# An antibody Fv against a bacterial DUF4442 domain-containing protein

The antibody covers a patch of the target, a bacterial DUF4442 domain-containing protein, where β-strands lie beside helices and loops. This surface offers nonpolar side chains, exposed backbone groups and scattered charges.

Target sequence: MDVMKIPFVAKVGIVRTEQGVLKLPFSASTKNHLDGIHASAQFTLAETSSGEALRLLFPELVGKVVPVLRESQIKFKKPATTAISAFPTVSEDAVSKFREQFEKKRRSSISVAVEIRDCDGAIISVGTFEWFVQAIEPGKAY

Starting Fv: VH: QITLKESGPTLVKPTQTLTLTCTVSGFYMFYVDDHWIRQPPGKALEWLGVILFSGDKRYNAAFMSRLTITKDNSKNQVVLTMNNMDPVDTATYYCARGLDDRNHFKYWGQGTLVTVSS VL: DIQMTQSPSSLSASVGDRVTITCKASQDISNKLAWYQQKPGKAPKLLIYDAYKLQTGVPDRFSGSGYGTDFTFTISSLQPEDIATYFCQQTLSLPLTFGQGTKLEIK

Predicted starting complex, target first:
């Protein structure tokens, strides 16, 4: 599934750059009461980026799995006063454990870390996102 | 913690093809560009080329005819292939990783010596 | 291609001295310049990017300035561990190009 077609992602105004980076422009519709980007908009950017990272890591699973967010943690470090971009990472251990469990059980969890940075490269917020991923079964509602 | 490490050291004969593998360990990073840079003994660093996160490639025109950079994301590896090696290509070769469109290098491999001689 | 010319090519200074290295670009690169430290047998280490921004973990005795074509790198008070070769790099356009380096030694 293309994350850019998710209705809430589109509503928040998240865009993908030519290089594939997910970005949230600085706009009035996503400001908080202090003229910075609202924490929920930052969360949406980070969460969306974490899902996209899974698509990029496991292209062979696209269209064959249902990913659902189970847990997340986010820390806000600096006010977001410019456009912001999301940069995910995943440890090699997490990928290895995911592949092993998915092979055996056709379902597994994986954690994605995301840094949100402003246009100067400063870290604005950091988060972790635990996704539960399971294989699509014919006729099953998810 | 991310670590980059080039294969080698390597001795090749003139006209042979050099293949170097940069293995990235610790984490998978996204939206990063992987560069190859070399340093001939006692000389300035010389940029060879880049494979972008997208898979697009850009090569220094001076090496374009004999240079190929490829990437295997499943192995977290970046591969340099350079044809028709000559003694003037003797250098320490580095892989380096830059963030999206910034073109400076926060992450460097330790470097690998490539010697080209008969 | 954008040529980067560095001066001086070598430099000797005493501990505690202020050290200045310059880098000149053959055309306007705005603030798109990085400075690296390279110790013998080691890979370069990024010190400064965008002409003046200090990389995380780099001591604040290192600084950079400049815009356009003329750039300056400064060590405010030289320490023994600062013995190295220092390089500038333009980050504006491909091919990426580097200065020839300044070898810094302690008197």
């Amino acid at each position: 599934m293309d994350v850019m077609k998710i209705p809430f992602v589109a509503k928040v105004g998240i865009v993908r750059t030519e290089q594939g980076v997910l970005k949230l422009p600085f706009s009035a519709s996503t400001k908080n009461h202090l003229d910075g980007i609202h924490a929920s908009a930052q969360f949406t950017l980070a969460e969306t980026s974490s899902g996209e990272a899974l698509r990029l890591l496991f292209p062979e699973l696209v269209g064959k799995v249902v990913p659902v967010l189970r847990e997340s943690q986010i820390k806000f470090k600096k006010p977001a006063t410019t456009a912001i971009s999301a940069f995910p990472t995943v440890s090699e251990d997490a990928v290895s454990k995911f592949r092993e469990q998915f092979e055996k059980k056709r379902r597994s969890s994986i954690s994605v870390a995301v840094e949100i940075r402003d246009c100067d490269g400063a870290i604005i917020s950091v988060g972790t996102f635990e996704w539960f991923v399971q294989a699509i079964e014919p006729g099953k509602a998810y | 913690q991310i670590t980059l490490k080039e294969s080698g050291p390597t001795l090749v004969k003139p006209t042979q093809t050099l293949t170097l593998t940069c293995t990235v360990s610790g984490f998978y990073m996204f939206y990063v560009d992987d560069h190859w840079i070399r340093q001939p003994p006692g000389k300035a660093l010389e940029w060879l080329g880049v494979i972008l996160f997208s898979g697009d490639k850009r090569y220094n025109a001076a090496f374009m005819s004999r240079l190929t950079i490829t990437k295997d994301n499943s192995k977290n590896q970046v591969v340099l292939t350079m044809n028709n090696m000559d003694p003037v290509d003797t250098a320490t070769y580095y892989c380096a990783r830059g963030l999206d469109d910034r073109n400076h290098f926060k992450y460097w491999g330790q470097g690998t010596l490539v010697t080209v001689s008969s | 291609d954008i040529q980067m010319t560095q001066s001086p090519s070598s430099l000797s200074a005493s501990v505690g001295d202020r050290v200045t290295i310059t880098c000149k670009a053959s055309q306007d690169i705005s603030n798109k310049l990085a400075w690296y430290q390279q110790k013998p047998g080691k890979a370069p280490k990024l010190l400064i990017y965008d002409a003046y921004k200090l990389q995380t973990g780099v001591p604040d005795r290192f600084s950079g300035s400049g815009y356009g074509t003329d750039f300056t790198f400064t060590i405010s008070s030289l320490q023994p561990e600062d013995i190295a070769t220092y390089f500038c790099q333009q980050t504006l356009s491909l091919p990426l190009t580097f200065g020839q380096g300044t070898k810094l030694e302690i008197k």

All structures and outcomes described here come from computation, and no affinity has been measured. Antibody residues are marked heavy or light and numbered sequentially along each chain, not by an antibody numbering scheme. Each mutant is compared with the parent, the best design up to that point.

## 1. Heavy F30L

Heavy F30L is computed to be strongly unfavorable. In the parent, the phenyl ring nestles between target A53, L56 and L57 on a helix and P88, T89 and V90 on a strand. The mutant has no reliably modelled binding position. Leucine is also nonpolar, so the ring's size and flat shape probably matter. The parent is kept.

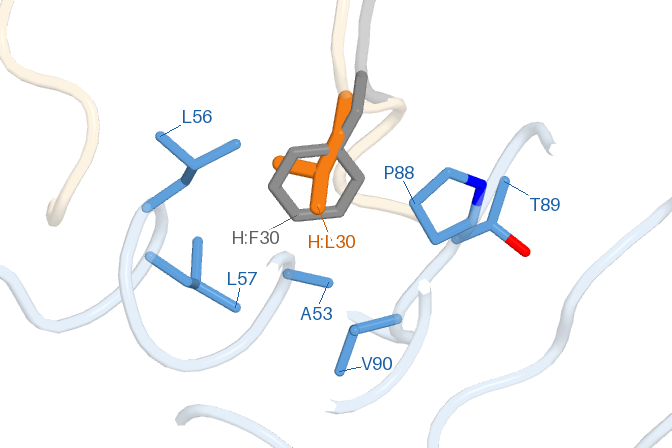
Heavy F30L beside target A53, L56, L57 and P88, with the old side chain gray, the new one orange and target residues blue. These views use one predicted model apiece and draw its polar contacts as dashes; some don't hold up in repeat predictions, and the text doesn't count them.

## 2. Heavy Y31V

For heavy Y31V, the predicted effect is strongly negative. The tyrosine lies against target G20, V21, L56, F87 and P88 and hydrogen-bonds to the G20 backbone. With valine, the complex cannot be modelled with confidence. A short, branched side chain presumably reaches neither the nonpolar surface nor the backbone, and tyrosine stays.

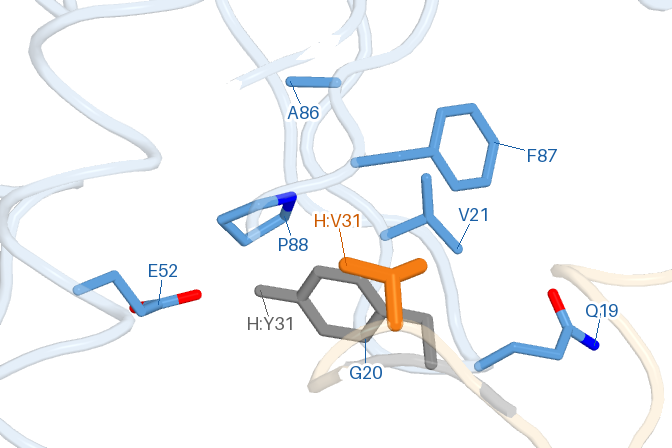
Heavy Y31V with target G20, V21, F87 and P88.

## 3. Heavy Y28N/F30L

The double substitution heavy Y28N/F30L is computed to be highly unfavorable and is dropped. In the parent, heavy Y28 rests against target L57, E92 and V95, while its backbone hydrogen-bonds to that of V90. No dependable arrangement emerges for the mutant. Since heavy F30L is very damaging alone, this result says little about the asparagine.

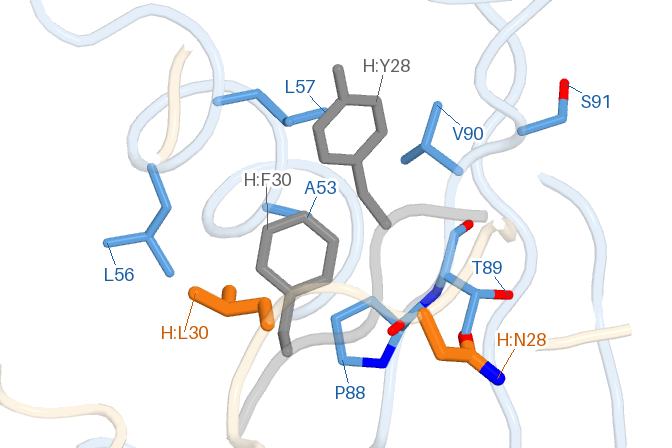
Heavy Y28N/F30L laid onto the parent's pose, with target A53, L56, L57 and P88 to S91.

## 4. Heavy L99V

Heavy L99V is computed to be neutral. Leucine and valine both only graze target R117, which may explain why shortening the side chain matters so little. Heavy R102 gains a hydrogen bond to the backbone of target D120 without evident benefit, and the parent stands.

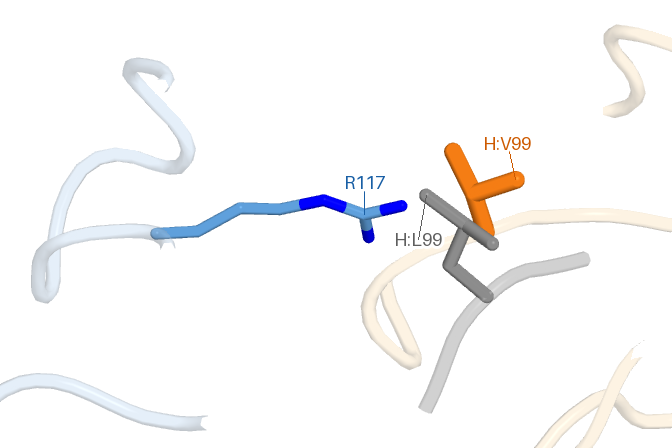
Heavy L99V near target R117.

## 5. Heavy F27S/Y28N

Heavy F27S/Y28N has a large negative predicted effect. The parent's heavy F27 contacts target S91, and heavy Y28 covers target L57, E92 and V95. With small polar groups replacing both rings, the antibody's placement becomes uncertain. Lost packing is a plausible cause, though neither substitution can be blamed separately. Neither is kept.

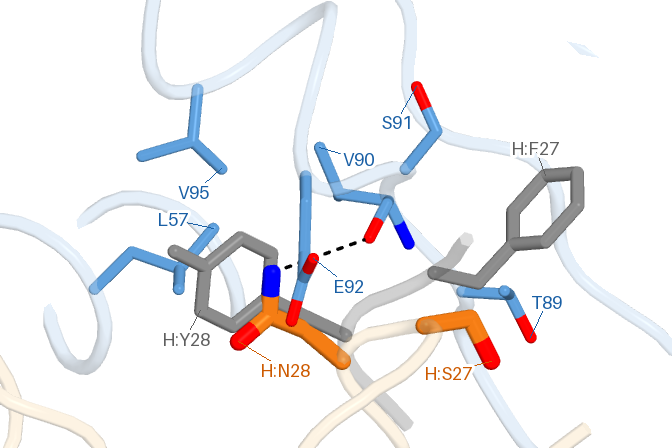
Heavy F27S/Y28N with target L57, S91, E92 and V95.

## 6. Heavy Y28T/D101G

Heavy Y28T/D101G is computed to be strongly unfavorable, so the parent remains. The mutant yields no trustworthy complex. Heavy D101 has no persistent target contact in the parent, so suspicion falls on losing the heavy Y28 ring. However, glycine could also loosen CDR-H3, and the two effects are not separated.

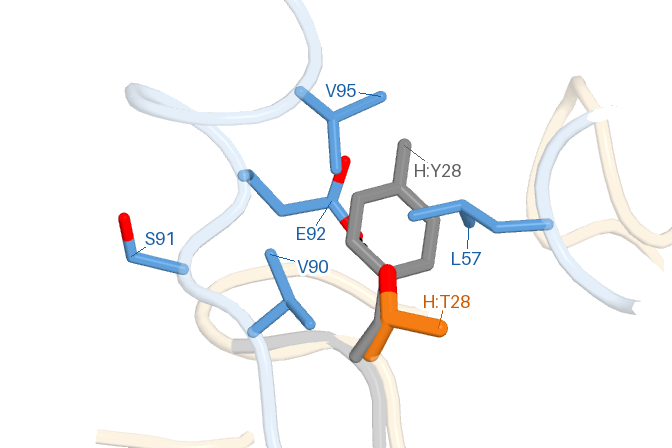
Heavy Y28T with target L57, V90, E92 and V95.

## 7. Heavy F27T

With heavy F27T, the predicted effect is negligible. Phenylalanine sits against target S91, whereas threonine only brushes V90, S91 and E92. An aromatic ring therefore seems dispensable here, unlike at heavy positions 30 and 31. Threonine offers no advantage and is not adopted.

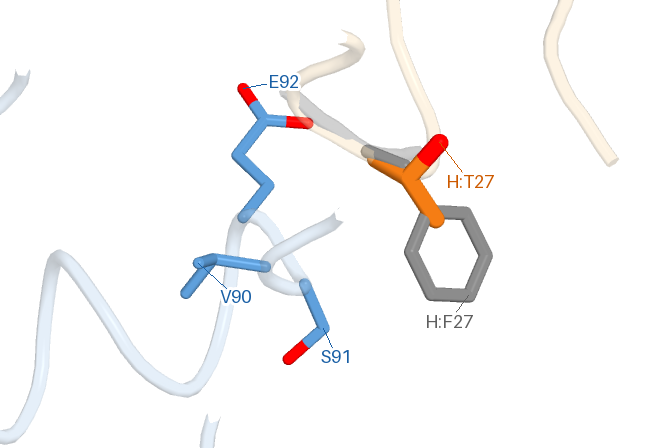
Heavy F27T alongside target V90, S91 and E92.

## 8. Heavy F27L

Heavy F27L is computed to be favorable, and this mutant becomes the parent. Leucine meets target S91 just as phenylalanine does, so the contacts do not explain the gain. A medium-sized aliphatic group may simply fit here better than either a rigid ring or the shorter threonine.

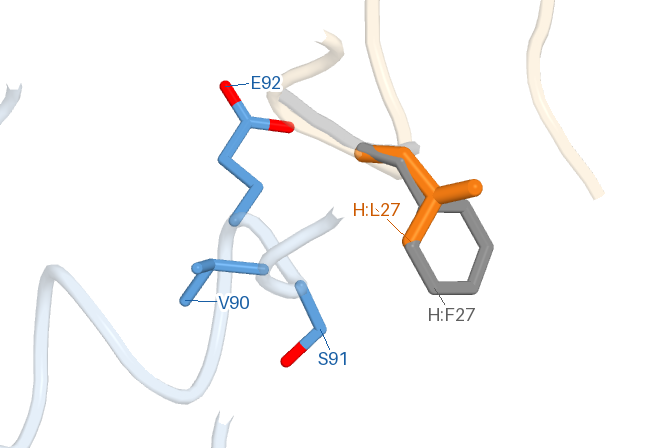
Heavy F27L alongside target V90, S91 and E92.

## 9. Heavy F30L/G98S

The predicted effect of heavy F30L/G98S is strongly negative. Heavy G98 makes no lasting contact with the target, while heavy F30 still bridges the target's helix and strand. The mutant cannot be placed reliably. As in the first mutant, losing the ring is probably enough to account for this, leaving the serine's effect unknown. Both substitutions are discarded.

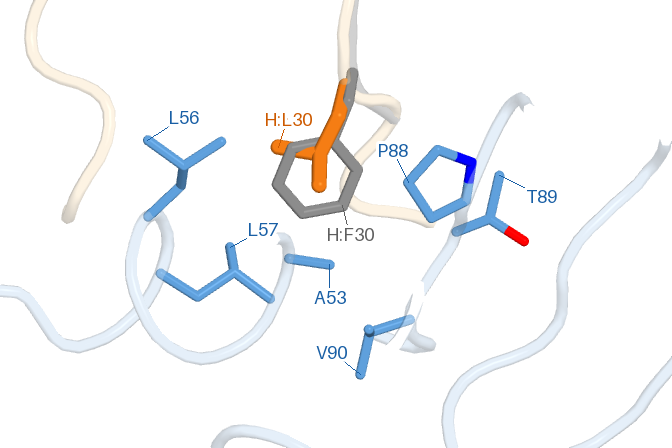
Heavy F30L among target A53, L56, L57, P88, T89 and V90.

## 10. Heavy R102H

Heavy R102H leaves the prediction essentially unchanged. In the parent, arginine hydrogen-bonds to the backbone of target C119 and D120, whereas histidine holds no consistent contact. These loop bonds apparently add little, perhaps because water can satisfy the same groups. Arginine is retained.

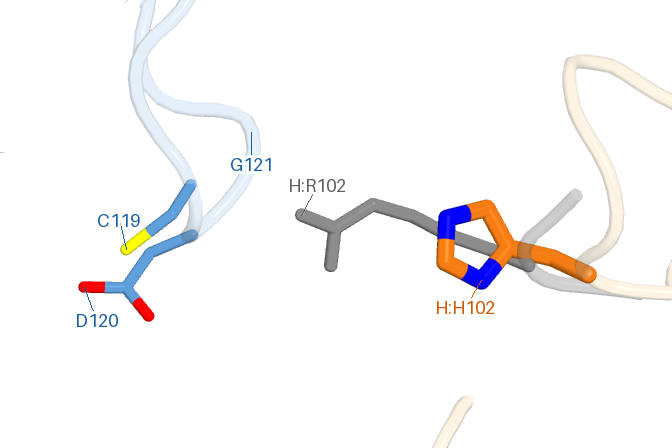
Heavy R102H near target C119, D120 and G121.

## 11. Heavy Y28F

Heavy Y28F is computed to be neutral. Phenylalanine preserves both the packing against target L57, E92 and V95 and the backbone hydrogen bond with V90. The hydroxyl thus appears unnecessary. The ring may be what counts, although the mutants lacking it each carry another substitution. The parent keeps tyrosine.

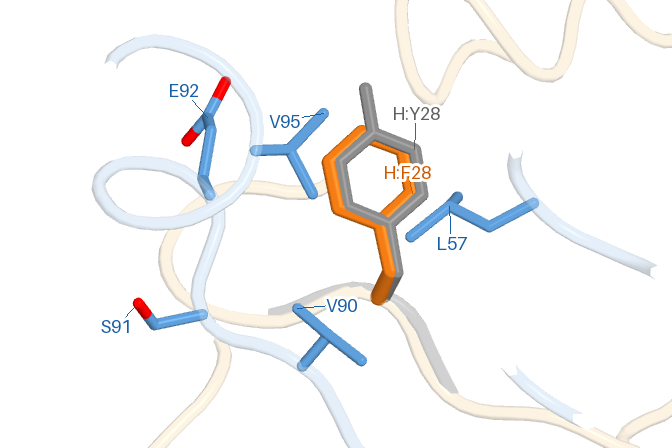
Heavy Y28F with target L57, V90, E92 and V95.

## 12. Heavy K106Q

For heavy K106Q, the predicted effect is positive, and the substitution is carried forward. Neither lysine nor glutamine steadily touches the target. Elsewhere, relative to the parent, heavy Y31 gains contact with target F87 and heavy L99 settles against target R117. The benefit seems indirect: removing a positive charge may alter how CDR-H3 sits.

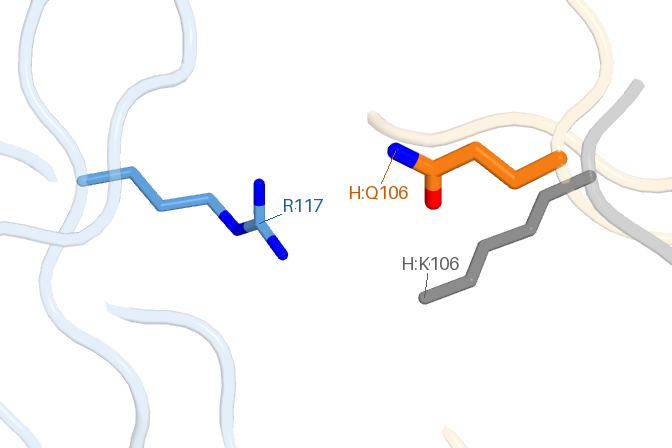
Heavy K106Q shown with target R117.

## 13. Heavy L27F

The reversion heavy L27F is computed to be unfavorable. Either side chain contacts target S91, but in the mutant heavy L99 loses its packing against target R117, and heavy R102 its bond to the target D120 backbone. The bulkier ring may shift the antibody enough to affect CDR-H3. Leucine, now preferred in two backgrounds, stays.

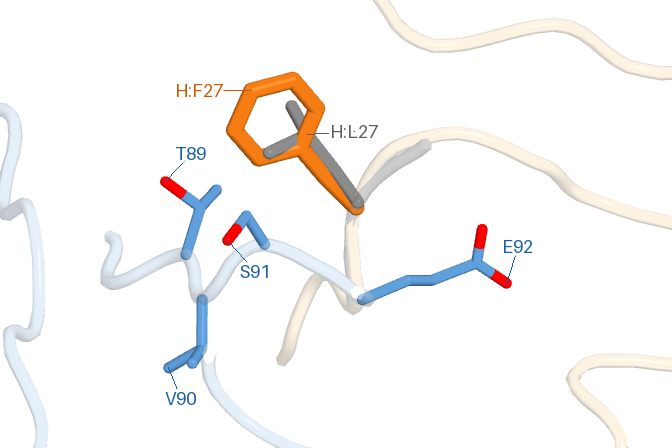
Heavy L27F beside target T89, V90, S91 and E92.

## 14. Heavy D33R/L99R

Heavy D33R/L99R is computed to be favorable and becomes the parent. Heavy D33 has no stable target contact, and its replacement only skims target Q19. Heavy L99 lies against target F87 and R117. The new heavy R99 still leans on R117, bonds to it through its own backbone, and also hydrogen-bonds to the backbone of target G121. Next door, heavy D100 gains a salt bridge to target R117.

These polar links plausibly outweigh the repulsion between the adjacent arginines. The contacts point to heavy position 99, but neither substitution is tested alone, so the credit belongs to the pair.

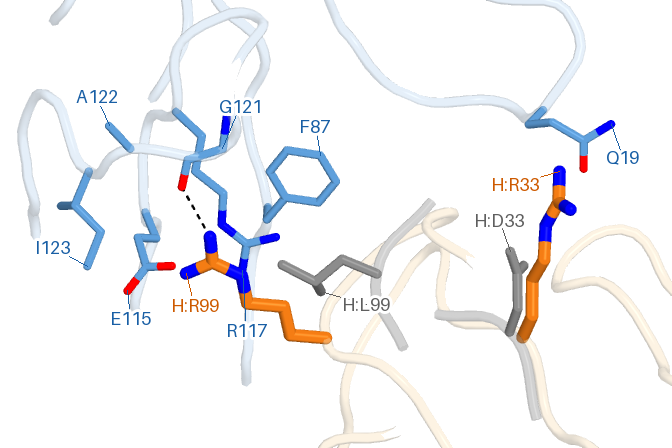
Heavy D33R/L99R with target Q19, F87, R117 and G121.

## 15. Heavy Y31F

Heavy Y31F has a negative predicted effect. Phenylalanine still touches target G20, V21, L56 and P88, but loses the G20 hydrogen bond and the F87 contact. Heavy R99 also loses its bond to target G121. The penalty is milder than that of valine in the earlier parent, suggesting that ring and hydroxyl each contribute. Tyrosine is kept.

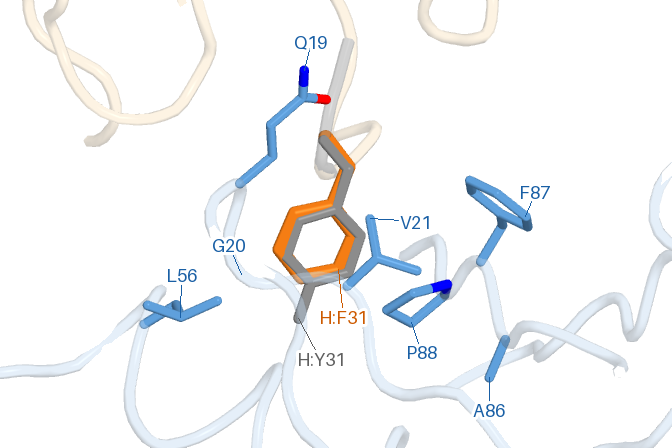
Heavy Y31F with target G20, V21, L56, F87 and P88.

## 16. Heavy S54G

Heavy S54G makes no appreciable difference to the prediction. Neither residue at this CDR-H2 position engages the target consistently. Heavy Y31 loses contact with target F87 at no evident cost, hinting that this contact is a minor one. The parent is unchanged.

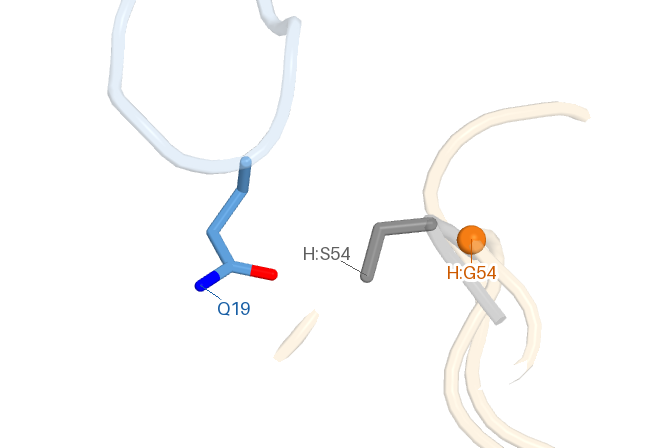
Heavy S54G shown with target Q19.

## The resulting design and the target's preferences

The best design overall is mutant 14, which carries heavy F27L/D33R/L99R/K106Q. It is computed to be far more favorable than the starting Fv, and its interface is modelled with confidence.

Final Fv: VH: QITLKESGPTLVKPTQTLTLTCTVSGLYMFYVRDHWIRQPPGKALEWLGVILFSGDKRYNAAFMSRLTITKDNSKNQVVLTMNNMDPVDTATYYCARGRDDRNHFQYWGQGTLVTVSS VL: DIQMTQSPSSLSASVGDRVTITCKASQDISNKLAWYQQKPGKAPKLLIYDAYKLQTGVPDRFSGSGYGTDFTFTISSLQPEDIATYFCQQTLSLPLTFGQGTKLEIK

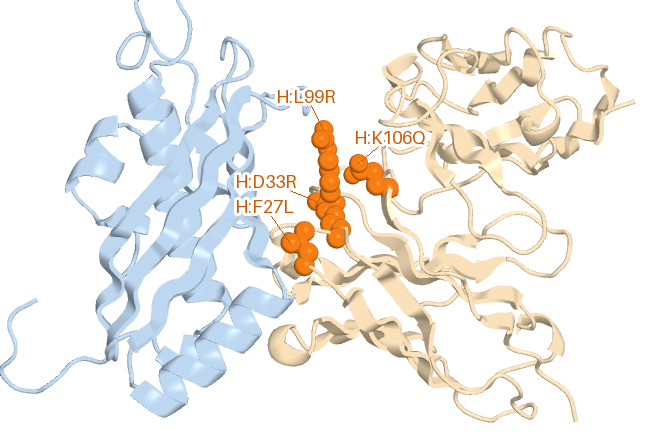
The whole final complex, with the target pale blue, the antibody pale orange and side chains that differ from the start as orange spheres.

The predictions favor an interface carried by CDR-H1, with heavy G26 and Y28 bonding backbone to backbone with target E92 and V90. They favor phenylalanine at heavy 30, between helix and strand, and tyrosine at heavy 31, where the hydroxyl reaches target G20. Heavy 28 accepts tyrosine or phenylalanine, and leucine does best of the residues tried at heavy 27.

Around target R117, the predictions favor a CDR-H3 with arginine at heavy 99, introduced together with arginine at heavy 33, and with heavy D100 supplying a countercharge. Glutamine is preferred to lysine at heavy 106 despite making no direct contact. Heavy 54 and 102 tolerate the substitutions tried, and the light chain's modelled role is limited to light K53 bonding to the target D120 backbone.

The changes to avoid, by these predictions, are replacing the rings at heavy 30 and 31, and probably 28, with smaller side chains, removing the hydroxyl at heavy 31, and restoring phenylalanine at heavy 27.